# Side-chain preferences at the interface between an antibody Fv and a bacterial toxin

The starting design was an antibody Fv modelled against a bacterial toxin, with its heavy chain along a strand of the target and its light chain over an adjoining helix. All structures and binding outcomes described here were predicted computationally, and none was measured experimentally.

Target sequence: MAFYWNEDKNKQLKNQRAISFERIVVAIEEGHLIDVFENPNKEKYQNQLIMIVDIDGYAVCVPCVKEDNGDYFLKTLFPSRKYTKVYDLGGNK

Starting design: VH: QITLKESGPTLVKPTQTLTLTCTVSGFKLTSYKVNWIRQPPGKALEWLGVISRGGYKEYNAAFMSRLTITKDNSKNQVVLTMNNMDPVDTATYYCARAYTRYRRSALDYWGQGTLVTVSS VL: DIQMTQSPSSLSASVGDRVTITCKASQDVYKRLAWYQQKPGKAPKLLIYDATSLHTGVPDRFSGSGYGTDFTFTISSLQPEDIATYFCQQYYFLTSTFGQGTKLEIK

Structure prediction before any mutation:
Amino acid sequence: MAFYWNEDKNKQLKNQRAISFERIVVAIEEGHLIDVFENPNKEKYQNQLIMIVDIDGYAVCVPCVKEDNGDYFLKTLFPSRKYTKVYDLGGNK
Amino acid sequence: QITLKESGPTLVKPTQTLTLTCTVSGFKLTSYKVNWIRQPPGKALEWLGVISRGGYKEYNAAFMSRLTITKDNSKNQVVLTMNNMDPVDTATYYCARAYTRYRRSALDYWGQGTLVTVSS
Amino acid sequence: DIQMTQSPSSLSASVGDRVTITCKASQDVYKRLAWYQQKPGKAPKLLIYDATSLHTGVPDRFSGSGYGTDFTFTISSLQPEDIATYFCQQYYFLTSTFGQGTKLEIK
């Protein structure tokens, strides 16, 4: 089982959000995967999962797809104030 | 006090469907994932699957064709359904919780287990 | 699928002995490995999580080490109450796998 992604998208995310897919993978290795759920918009995002990853006390949503070979393609990432509150994250709570 | 308890039939005939319910207390299913594990008599522990806090399910590939895990957060219940039972599926079935935050995803609380015998 | 190979399958030791059990993962699981003790007729009990961290209430004669694919569980001075079967478990991502177990007996 491995994670992979489009590298042009990864460069874009590094530039725009200062978070890379490599940083997400490291967080998973360290045990900071908080939750996973299916994307609620199944008409548009069939078979898409959302990972919730704790990055420095903040929830980062990572849409991804599980491939038939058991690998995971990471599509994008975005920080979420909503899920930071839902999962009670934060360094000084 | 944190508890998990497995309930359901203890005797099942070959080809029948097994349904086991894990009832939890002292924690919320929206805060912890729950695993199902079985152990044939005298043999190793065998991981069956998990349901996440958000309801995503992952299964052992060897069982995924006949295994379903569901939950009802408001009833504090996690349900295992296993189709087409065979005598080799005779085992003690456990549910166990895993904490999904701060490096505590190991199985810190287990139910007592329930022995399910599959025979004619 | 991540395979966990545990060895030995059984061992006999005397009270006071140092006991070592190993687990090998078929791929990198980093530190995401736990050790469990199971006594006959009972559910497993968590001893060590994240390869090296003692679970609350576990005596310090139990320890774990390793990272990546090769892991070791040690009892520094075997006690009579440590008769049990011991299991390793990987939980790196979404799936989990147990080792085959090591049955520990006192001579």

Heavy- and light-chain residues carry the prefixes H: and L:, and target residues have no prefix. Numbering is sequential along each chain.

In CDR-H2, H:Ser52, H:Arg53 and H:Gly54 hydrogen-bonded to the strand residue Asp35, while H:Tyr56 lay against Val36 and Leu49 and H:Glu58 formed a salt bridge with Lys66. CDR-H3 reached Ile34, Asp88 and Leu89. CDR-L1 covered the end of the helix, from Glu29 to Gly31, and L:Tyr92 and L:Phe93 of CDR-L3 rested on a largely nonpolar surface around Met1 and Ile28.

## 1. Alanine in place of L:Tyr92

With alanine in place of L:Tyr92, predicted affinity for the target fell sharply. The tyrosine had lain against Met1, Ile28 and Glu29, and the mutant could not be placed reliably on the target. A methyl group probably covered too little of this surface to substitute for the ring. The starting design was retained.

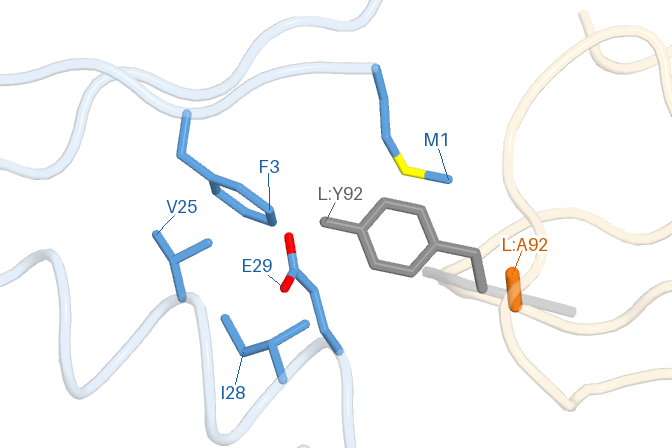
Alanine in place of L:Tyr92 near Met1, Ile28 and Glu29, with the old side chain gray, the new one orange and target residues blue. These views use one predicted model apiece and draw its polar contacts as dashes; the discussion ignores those that don't recur across predictions.

## 2. Tyrosine in place of H:Arg101 and lysine in place of L:Tyr92

In the mutant carrying H:Tyr101 and L:Lys92, the binder's modelled hold was far weaker. H:Arg101 had touched Ile34 and Leu89 and hydrogen-bonded to the Asp88 backbone, but no dependable pose showed what replaced these contacts. Exchanging the L:Tyr92 ring for a charged chain could have sufficed to explain the loss, although the mutations were not separated.

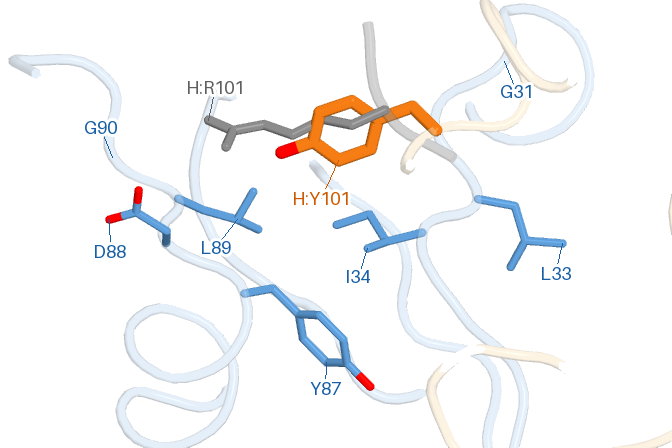
Tyrosine in place of H:Arg101, near Ile34, Asp88 and Leu89.

## 3. Histidine in place of H:Lys33 and leucine in place of H:Ser52

The consequence of introducing H:His33 and H:Leu52 was strengthened predicted binding. The lysine had made no steady contact, whereas histidine hydrogen-bonded to the Ile34 backbone. Leucine gave up the serine's hydrogen bonds to Asp35 and the Val36 backbone for nonpolar packing against Val36. Elsewhere, H:Tyr102 met Tyr87, and H:Arg103 gained contact with Ile34 and a salt bridge to Asp54.

Either mutation could have improved the fit along the strand. Both were carried forward in the best design so far.

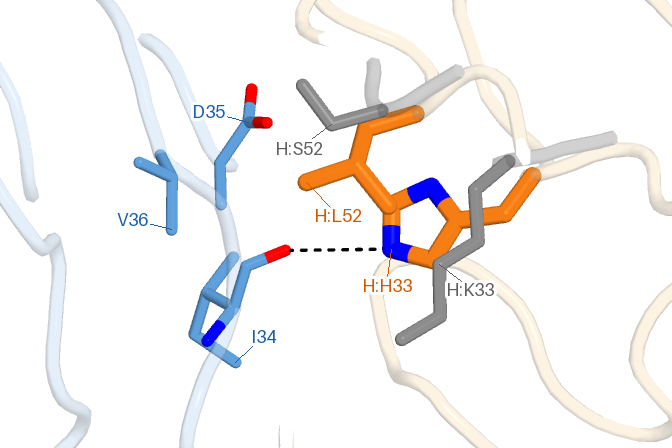
Histidine in place of H:Lys33 and leucine in place of H:Ser52, beside Ile34, Asp35 and Val36.

## 4. Tyrosine in place of L:Phe93

With tyrosine in place of L:Phe93, computed affinity dropped steeply. The phenylalanine had nestled among Met1, Phe3, Ile28, Leu33, Met51 and Tyr72, and the mutant had no well-defined binding position. This hydrophobic pocket probably lacked either the room or a hydrogen-bonding partner for the added hydroxyl group.

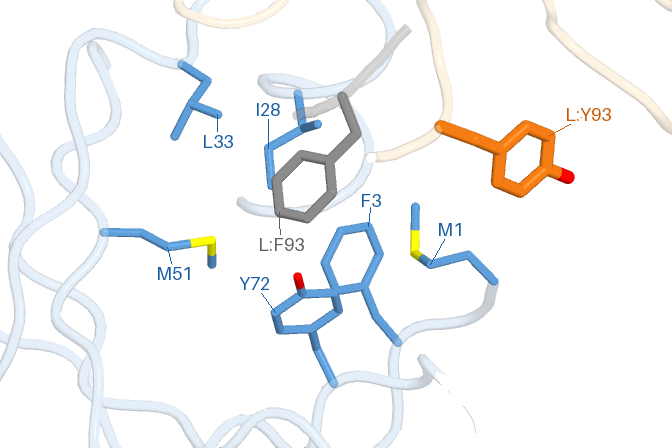
Tyrosine in place of L:Phe93, laid onto the earlier design's pose among Phe3, Ile28, Leu33, Met51 and Tyr72.

## 5. Asparagine in place of H:Arg103

In the H:Asn103 mutant, the predicted hold on the target was essentially unchanged. Asparagine kept the arginine's hydrogen bond to His32 and touched Gly31, but the Ile34 contact and Asp54 salt bridge disappeared, as did the contact of H:Tyr102 with Tyr87. The salt bridge thus seemed dispensable. The mutation was not adopted.

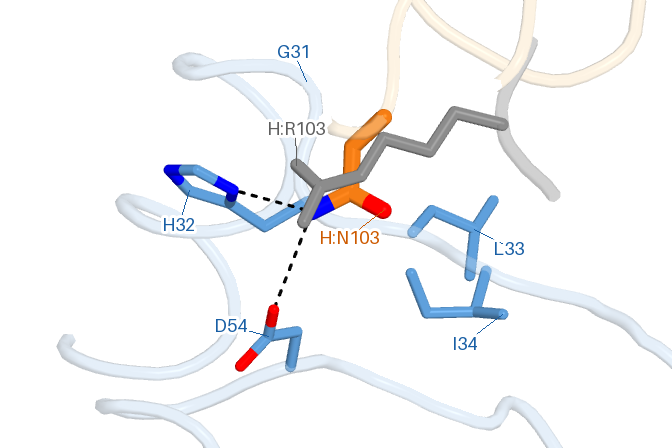
Asparagine in place of H:Arg103, with Gly31, His32, Ile34 and Asp54.

## 6. Tryptophan in place of H:Leu52

Tryptophan in place of H:Leu52 roughly preserved modelled binding. Its larger ring extended the packing from Val36 to Leu33 and Asp35, and L:Leu94 gained contact with Tyr72, but the salt bridge between H:Glu58 and Lys66 was lost. These changes may have offset each other, and leucine was kept.

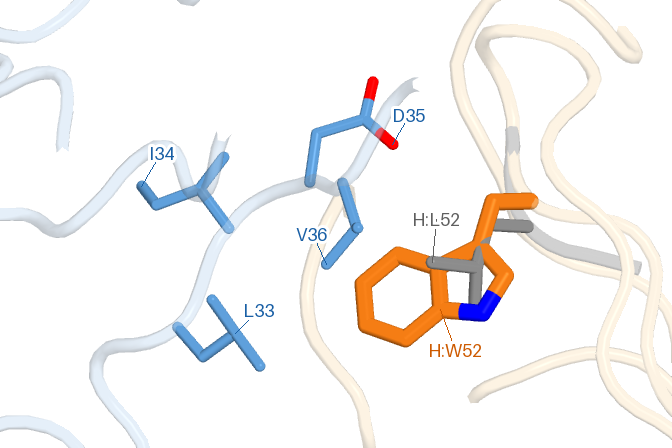
Tryptophan in place of H:Leu52, beside Leu33, Asp35 and Val36.

## 7. Asparagine in place of H:Leu52 and tyrosine in place of H:Gly54

Under the combination of H:Asn52 and H:Tyr54, expected affinity went down greatly. Leucine had rested on Val36 and glycine had only grazed Asp35; the new contacts could not be assigned with confidence. Loss of nonpolar packing, added bulk beside the strand, or both could have been responsible.

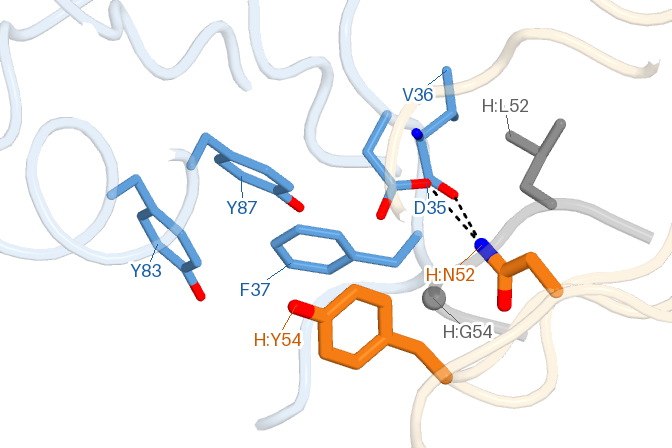
Asparagine in place of H:Leu52 and tyrosine in place of H:Gly54, near Asp35, Val36 and Tyr87.

## 8. Aspartate in place of H:Gly54 and methionine in place of L:Tyr92

In the mutant with H:Asp54 and L:Met92, the computed hold was much weaker, and no reliable pose emerged. Aspartate would have brought a negative charge close to Asp35, while flexible methionine may have poorly imitated the flat ring against Met1, Ile28 and Glu29. Their separate effects remained unresolved.

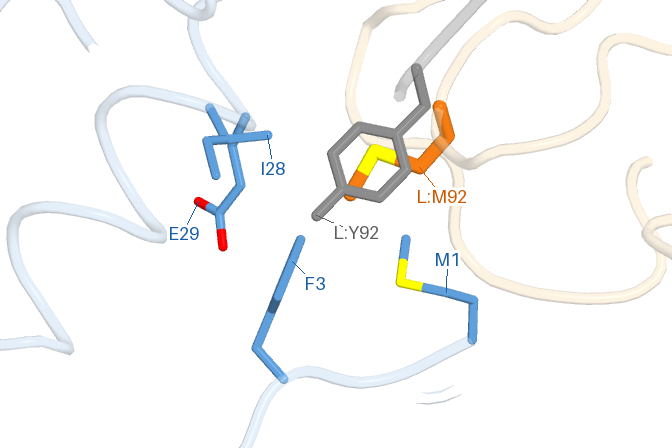
Methionine in place of L:Tyr92, laid onto the earlier design's pose near Met1, Ile28 and Glu29.

## 9. Asparagine in place of L:Arg32

The result of placing asparagine at L:32 was stronger predicted binding. Arginine had leaned on Gly31, whereas asparagine hydrogen-bonded to the Glu29 backbone. The gain came although H:Tyr102 left Tyr87 and H:Arg103 lost Ile34 and Asp54. A shorter, uncharged residue apparently suited the end of the helix, and this mutant became the best design so far.

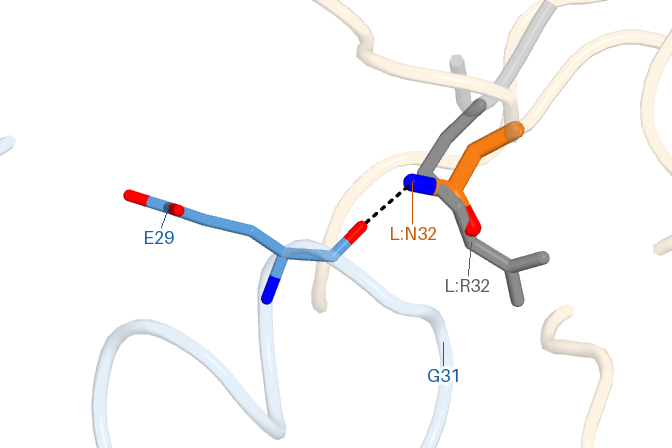
Asparagine in place of L:Arg32, beside Glu29 and Gly31.

## 10. Tyrosine in place of H:Gly54

With tyrosine in place of H:Gly54 as the only mutation, modelled affinity went down. The ring reached Tyr87 and H:Tyr102 gained contact with Ile34, but the glycine's backbone hydrogen bond to Asp35 was lost. Accommodating a bulky side chain probably disturbed the loop's close approach to the strand.

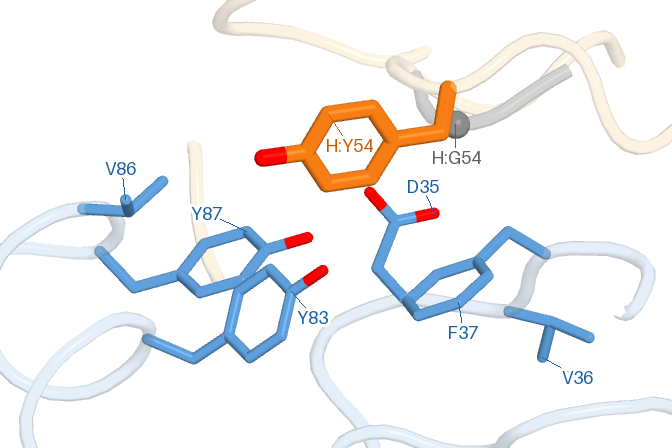
Tyrosine in place of H:Gly54, with Asp35, Phe37 and Tyr87.

## 11. Histidine in place of L:Tyr30 and tyrosine in place of L:Lys31

In the mutant bearing L:His30 and L:Tyr31, the predicted hold was weaker. Histidine still touched Glu29 but lacked the tyrosine's hydrogen bond to it. L:Tyr31 kept the contact with Glu30 and added a bond to its backbone, while L:Tyr92 lost Ile28. The lost contacts, or the removal of a positive charge beside the glutamates, may have outweighed the new bond.

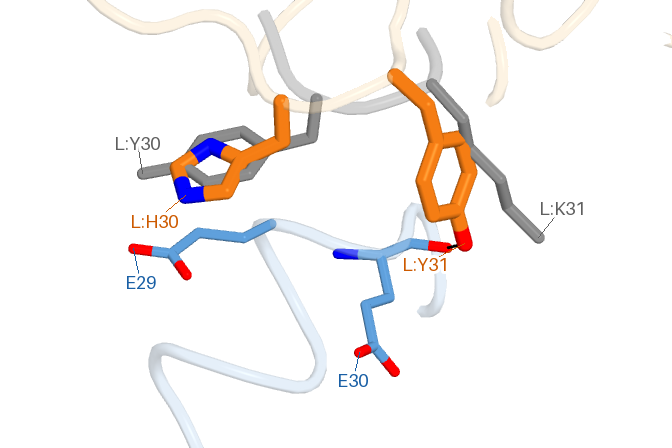
Histidine in place of L:Tyr30 and tyrosine in place of L:Lys31, against Glu29 and Glu30.

## 12. Alanine in place of H:Arg103

Alanine in place of H:Arg103 left computed binding about the same. The arginine by then only brushed Gly31; alanine touched Leu33 and formed a backbone-to-backbone hydrogen bond with it. H:Tyr102 also met Ile34, and H:Arg104 contacted Gly31 and bonded to its backbone. CDR-H3 seemed able to redistribute its contacts without net benefit, and arginine was retained.

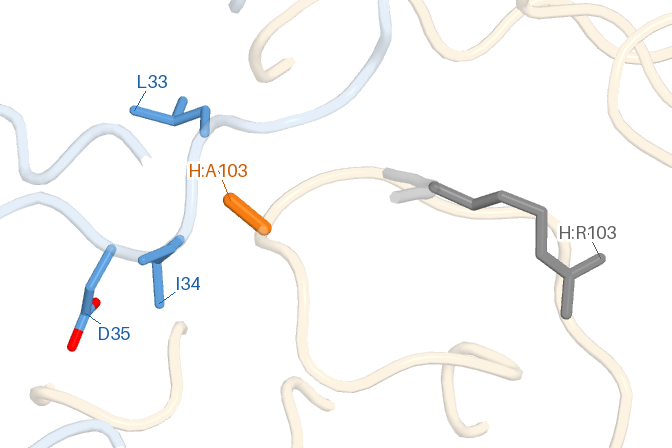
Alanine in place of H:Arg103 near Leu33, Ile34 and Asp35, with the old binder laid onto the new pose.

## 13. Serine in place of H:Gly54

With serine in place of H:Gly54, predicted affinity went up. Serine preserved the backbone hydrogen bond to Asp35 and added side-chain bonds to Asp35 and the Val36 backbone, while H:Tyr102 gained contact with Leu89. The side chain appeared small enough to engage the strand's polar groups without displacing the loop. The mutation joined the best design so far.

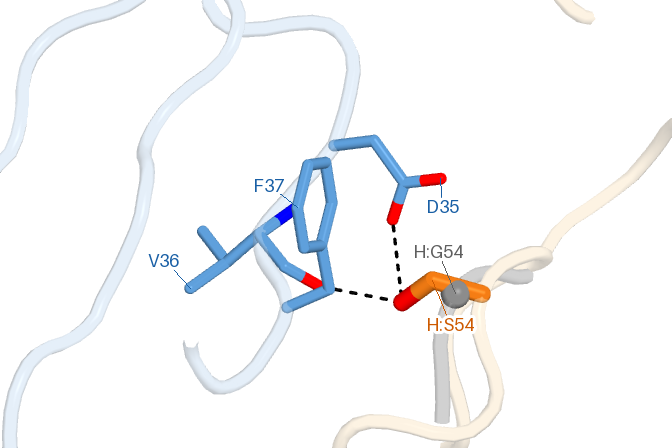
Serine in place of H:Gly54, beside Asp35, Val36 and Phe37.

## 14. Lysine in place of H:Tyr102 and valine in place of L:Phe93

In the mutant combining H:Lys102 and L:Val93, the modelled hold was far weaker. Lysine maintained the contact with Leu89, but valine reached only Met1 in the pocket that phenylalanine had filled. H:Arg103 also lost Gly31, and both H:Arg104 and L:Leu94 lost Leu33. The vacated pocket was the likelier cause, although a contribution from lysine could not be excluded.

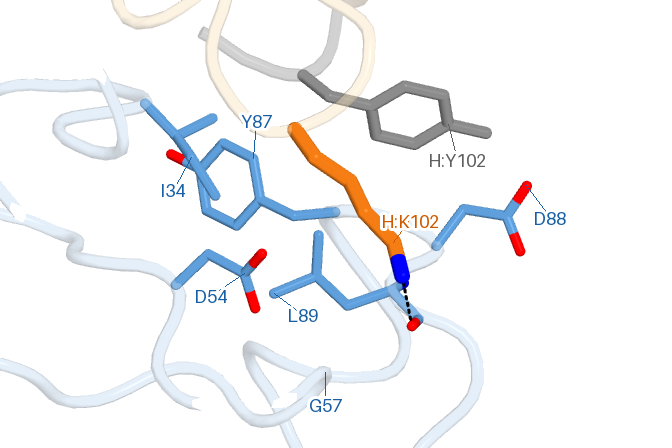
Lysine in place of H:Tyr102, near Ile34, Tyr87 and Leu89.

## 15. Tyrosine in place of H:Arg104

The predicted consequence of tyrosine in place of H:Arg104 was largely preserved binding. The backbone-to-backbone hydrogen bond with Leu33 gave way to a glancing contact, while H:Arg103 acquired a bond to the Gly31 backbone, possibly in compensation. The mutation was not carried forward.

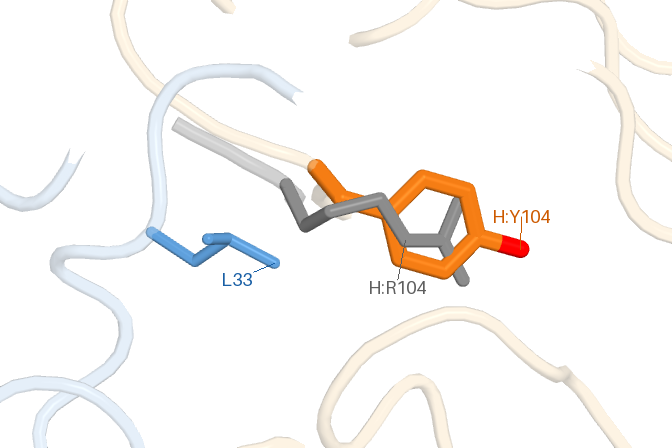
Tyrosine in place of H:Arg104, beside Leu33.

## 16. Serine in place of H:Leu52 and arginine in place of L:Tyr92

Under the pairing of H:Ser52 and L:Arg92, computed affinity fell far below that of the best design so far. Serine exchanged packing against Asp35 and Val36 for a hydrogen bond to Asp35. Arginine merely skimmed Ile28, leaving Met1 and Glu29. H:Tyr102 lost Leu89, and H:Arg104 and L:Leu94 lost Leu33. The decline was consistent with a need for the ring at L:92, though either mutation could have contributed.

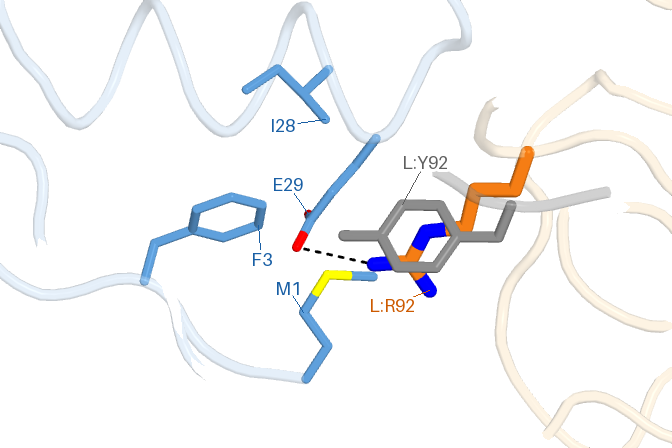
Arginine in place of L:Tyr92, near Met1, Ile28 and Glu29.

## 17. Leucine in place of L:Asn32

In the L:Leu32 mutant, the expected hold on the target was about the same. Leucine lost the hydrogen bond to the Glu29 backbone and rested on Gly31, as arginine once had. The earlier gain at this position therefore probably owed more to removing arginine's length or charge than to that bond. Asparagine was kept.

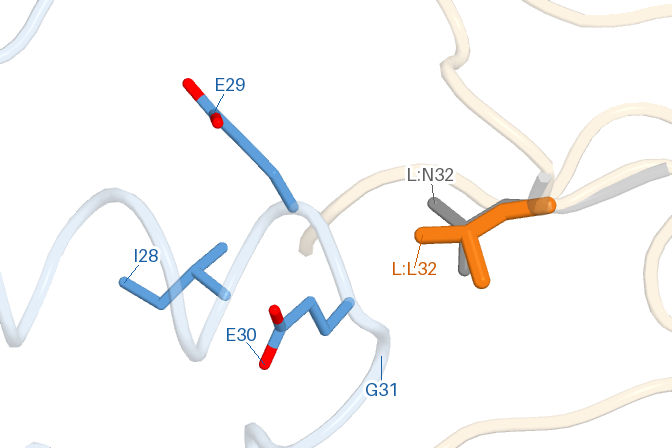
Leucine in place of L:Asn32, with Glu29, Glu30 and Gly31.

## The best design and the preferences of the target

The best design overall was mutant 13, which carried H:His33, H:Leu52, H:Ser54 and L:Asn32. Its interface was modelled with confidence, and its predicted binding was far better than that of the starting design.

Final design: VH: QITLKESGPTLVKPTQTLTLTCTVSGFKLTSYHVNWIRQPPGKALEWLGVILRSGYKEYNAAFMSRLTITKDNSKNQVVLTMNNMDPVDTATYYCARAYTRYRRSALDYWGQGTLVTVSS VL: DIQMTQSPSSLSASVGDRVTITCKASQDVYKNLAWYQQKPGKAPKLLIYDATSLHTGVPDRFSGSGYGTDFTFTISSLQPEDIATYFCQQYYFLTSTFGQGTKLEIK

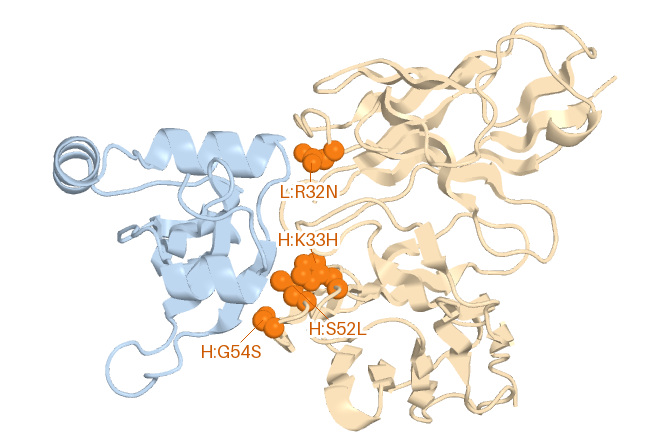
The whole final complex, with the target pale blue, the binder pale orange and side chains that differ from the start as orange spheres.

Above all, the predictions favored an aromatic pair in CDR-L3: phenylalanine at L:93 in the pocket lined by Phe3, Ile28, Leu33, Met51 and Tyr72, and tyrosine at L:92 across Met1, Ile28 and Glu29. Every mutant that altered either fared far worse, including one that merely added a hydroxyl to L:Phe93, although several also carried a second mutation.

Along the strand from Ile34 to Val36, they favored a small hydrogen-bonding residue at H:54, where serine surpassed glycine and tyrosine fell below it. Histidine at H:33 and leucine at H:52 were favored as a pair, with tryptophan a comparable hydrophobic choice at H:52. At the acidic end of the helix, they favored keeping L:Tyr30 and L:Lys31 together, with a medium-sized neutral residue at L:32. H:103 and H:104 tolerated the replacements tried.

The changes to avoid, on these predictions, were shrinking or adding polarity to the CDR-L3 aromatics, placing bulk at H:54, and putting arginine at L:32.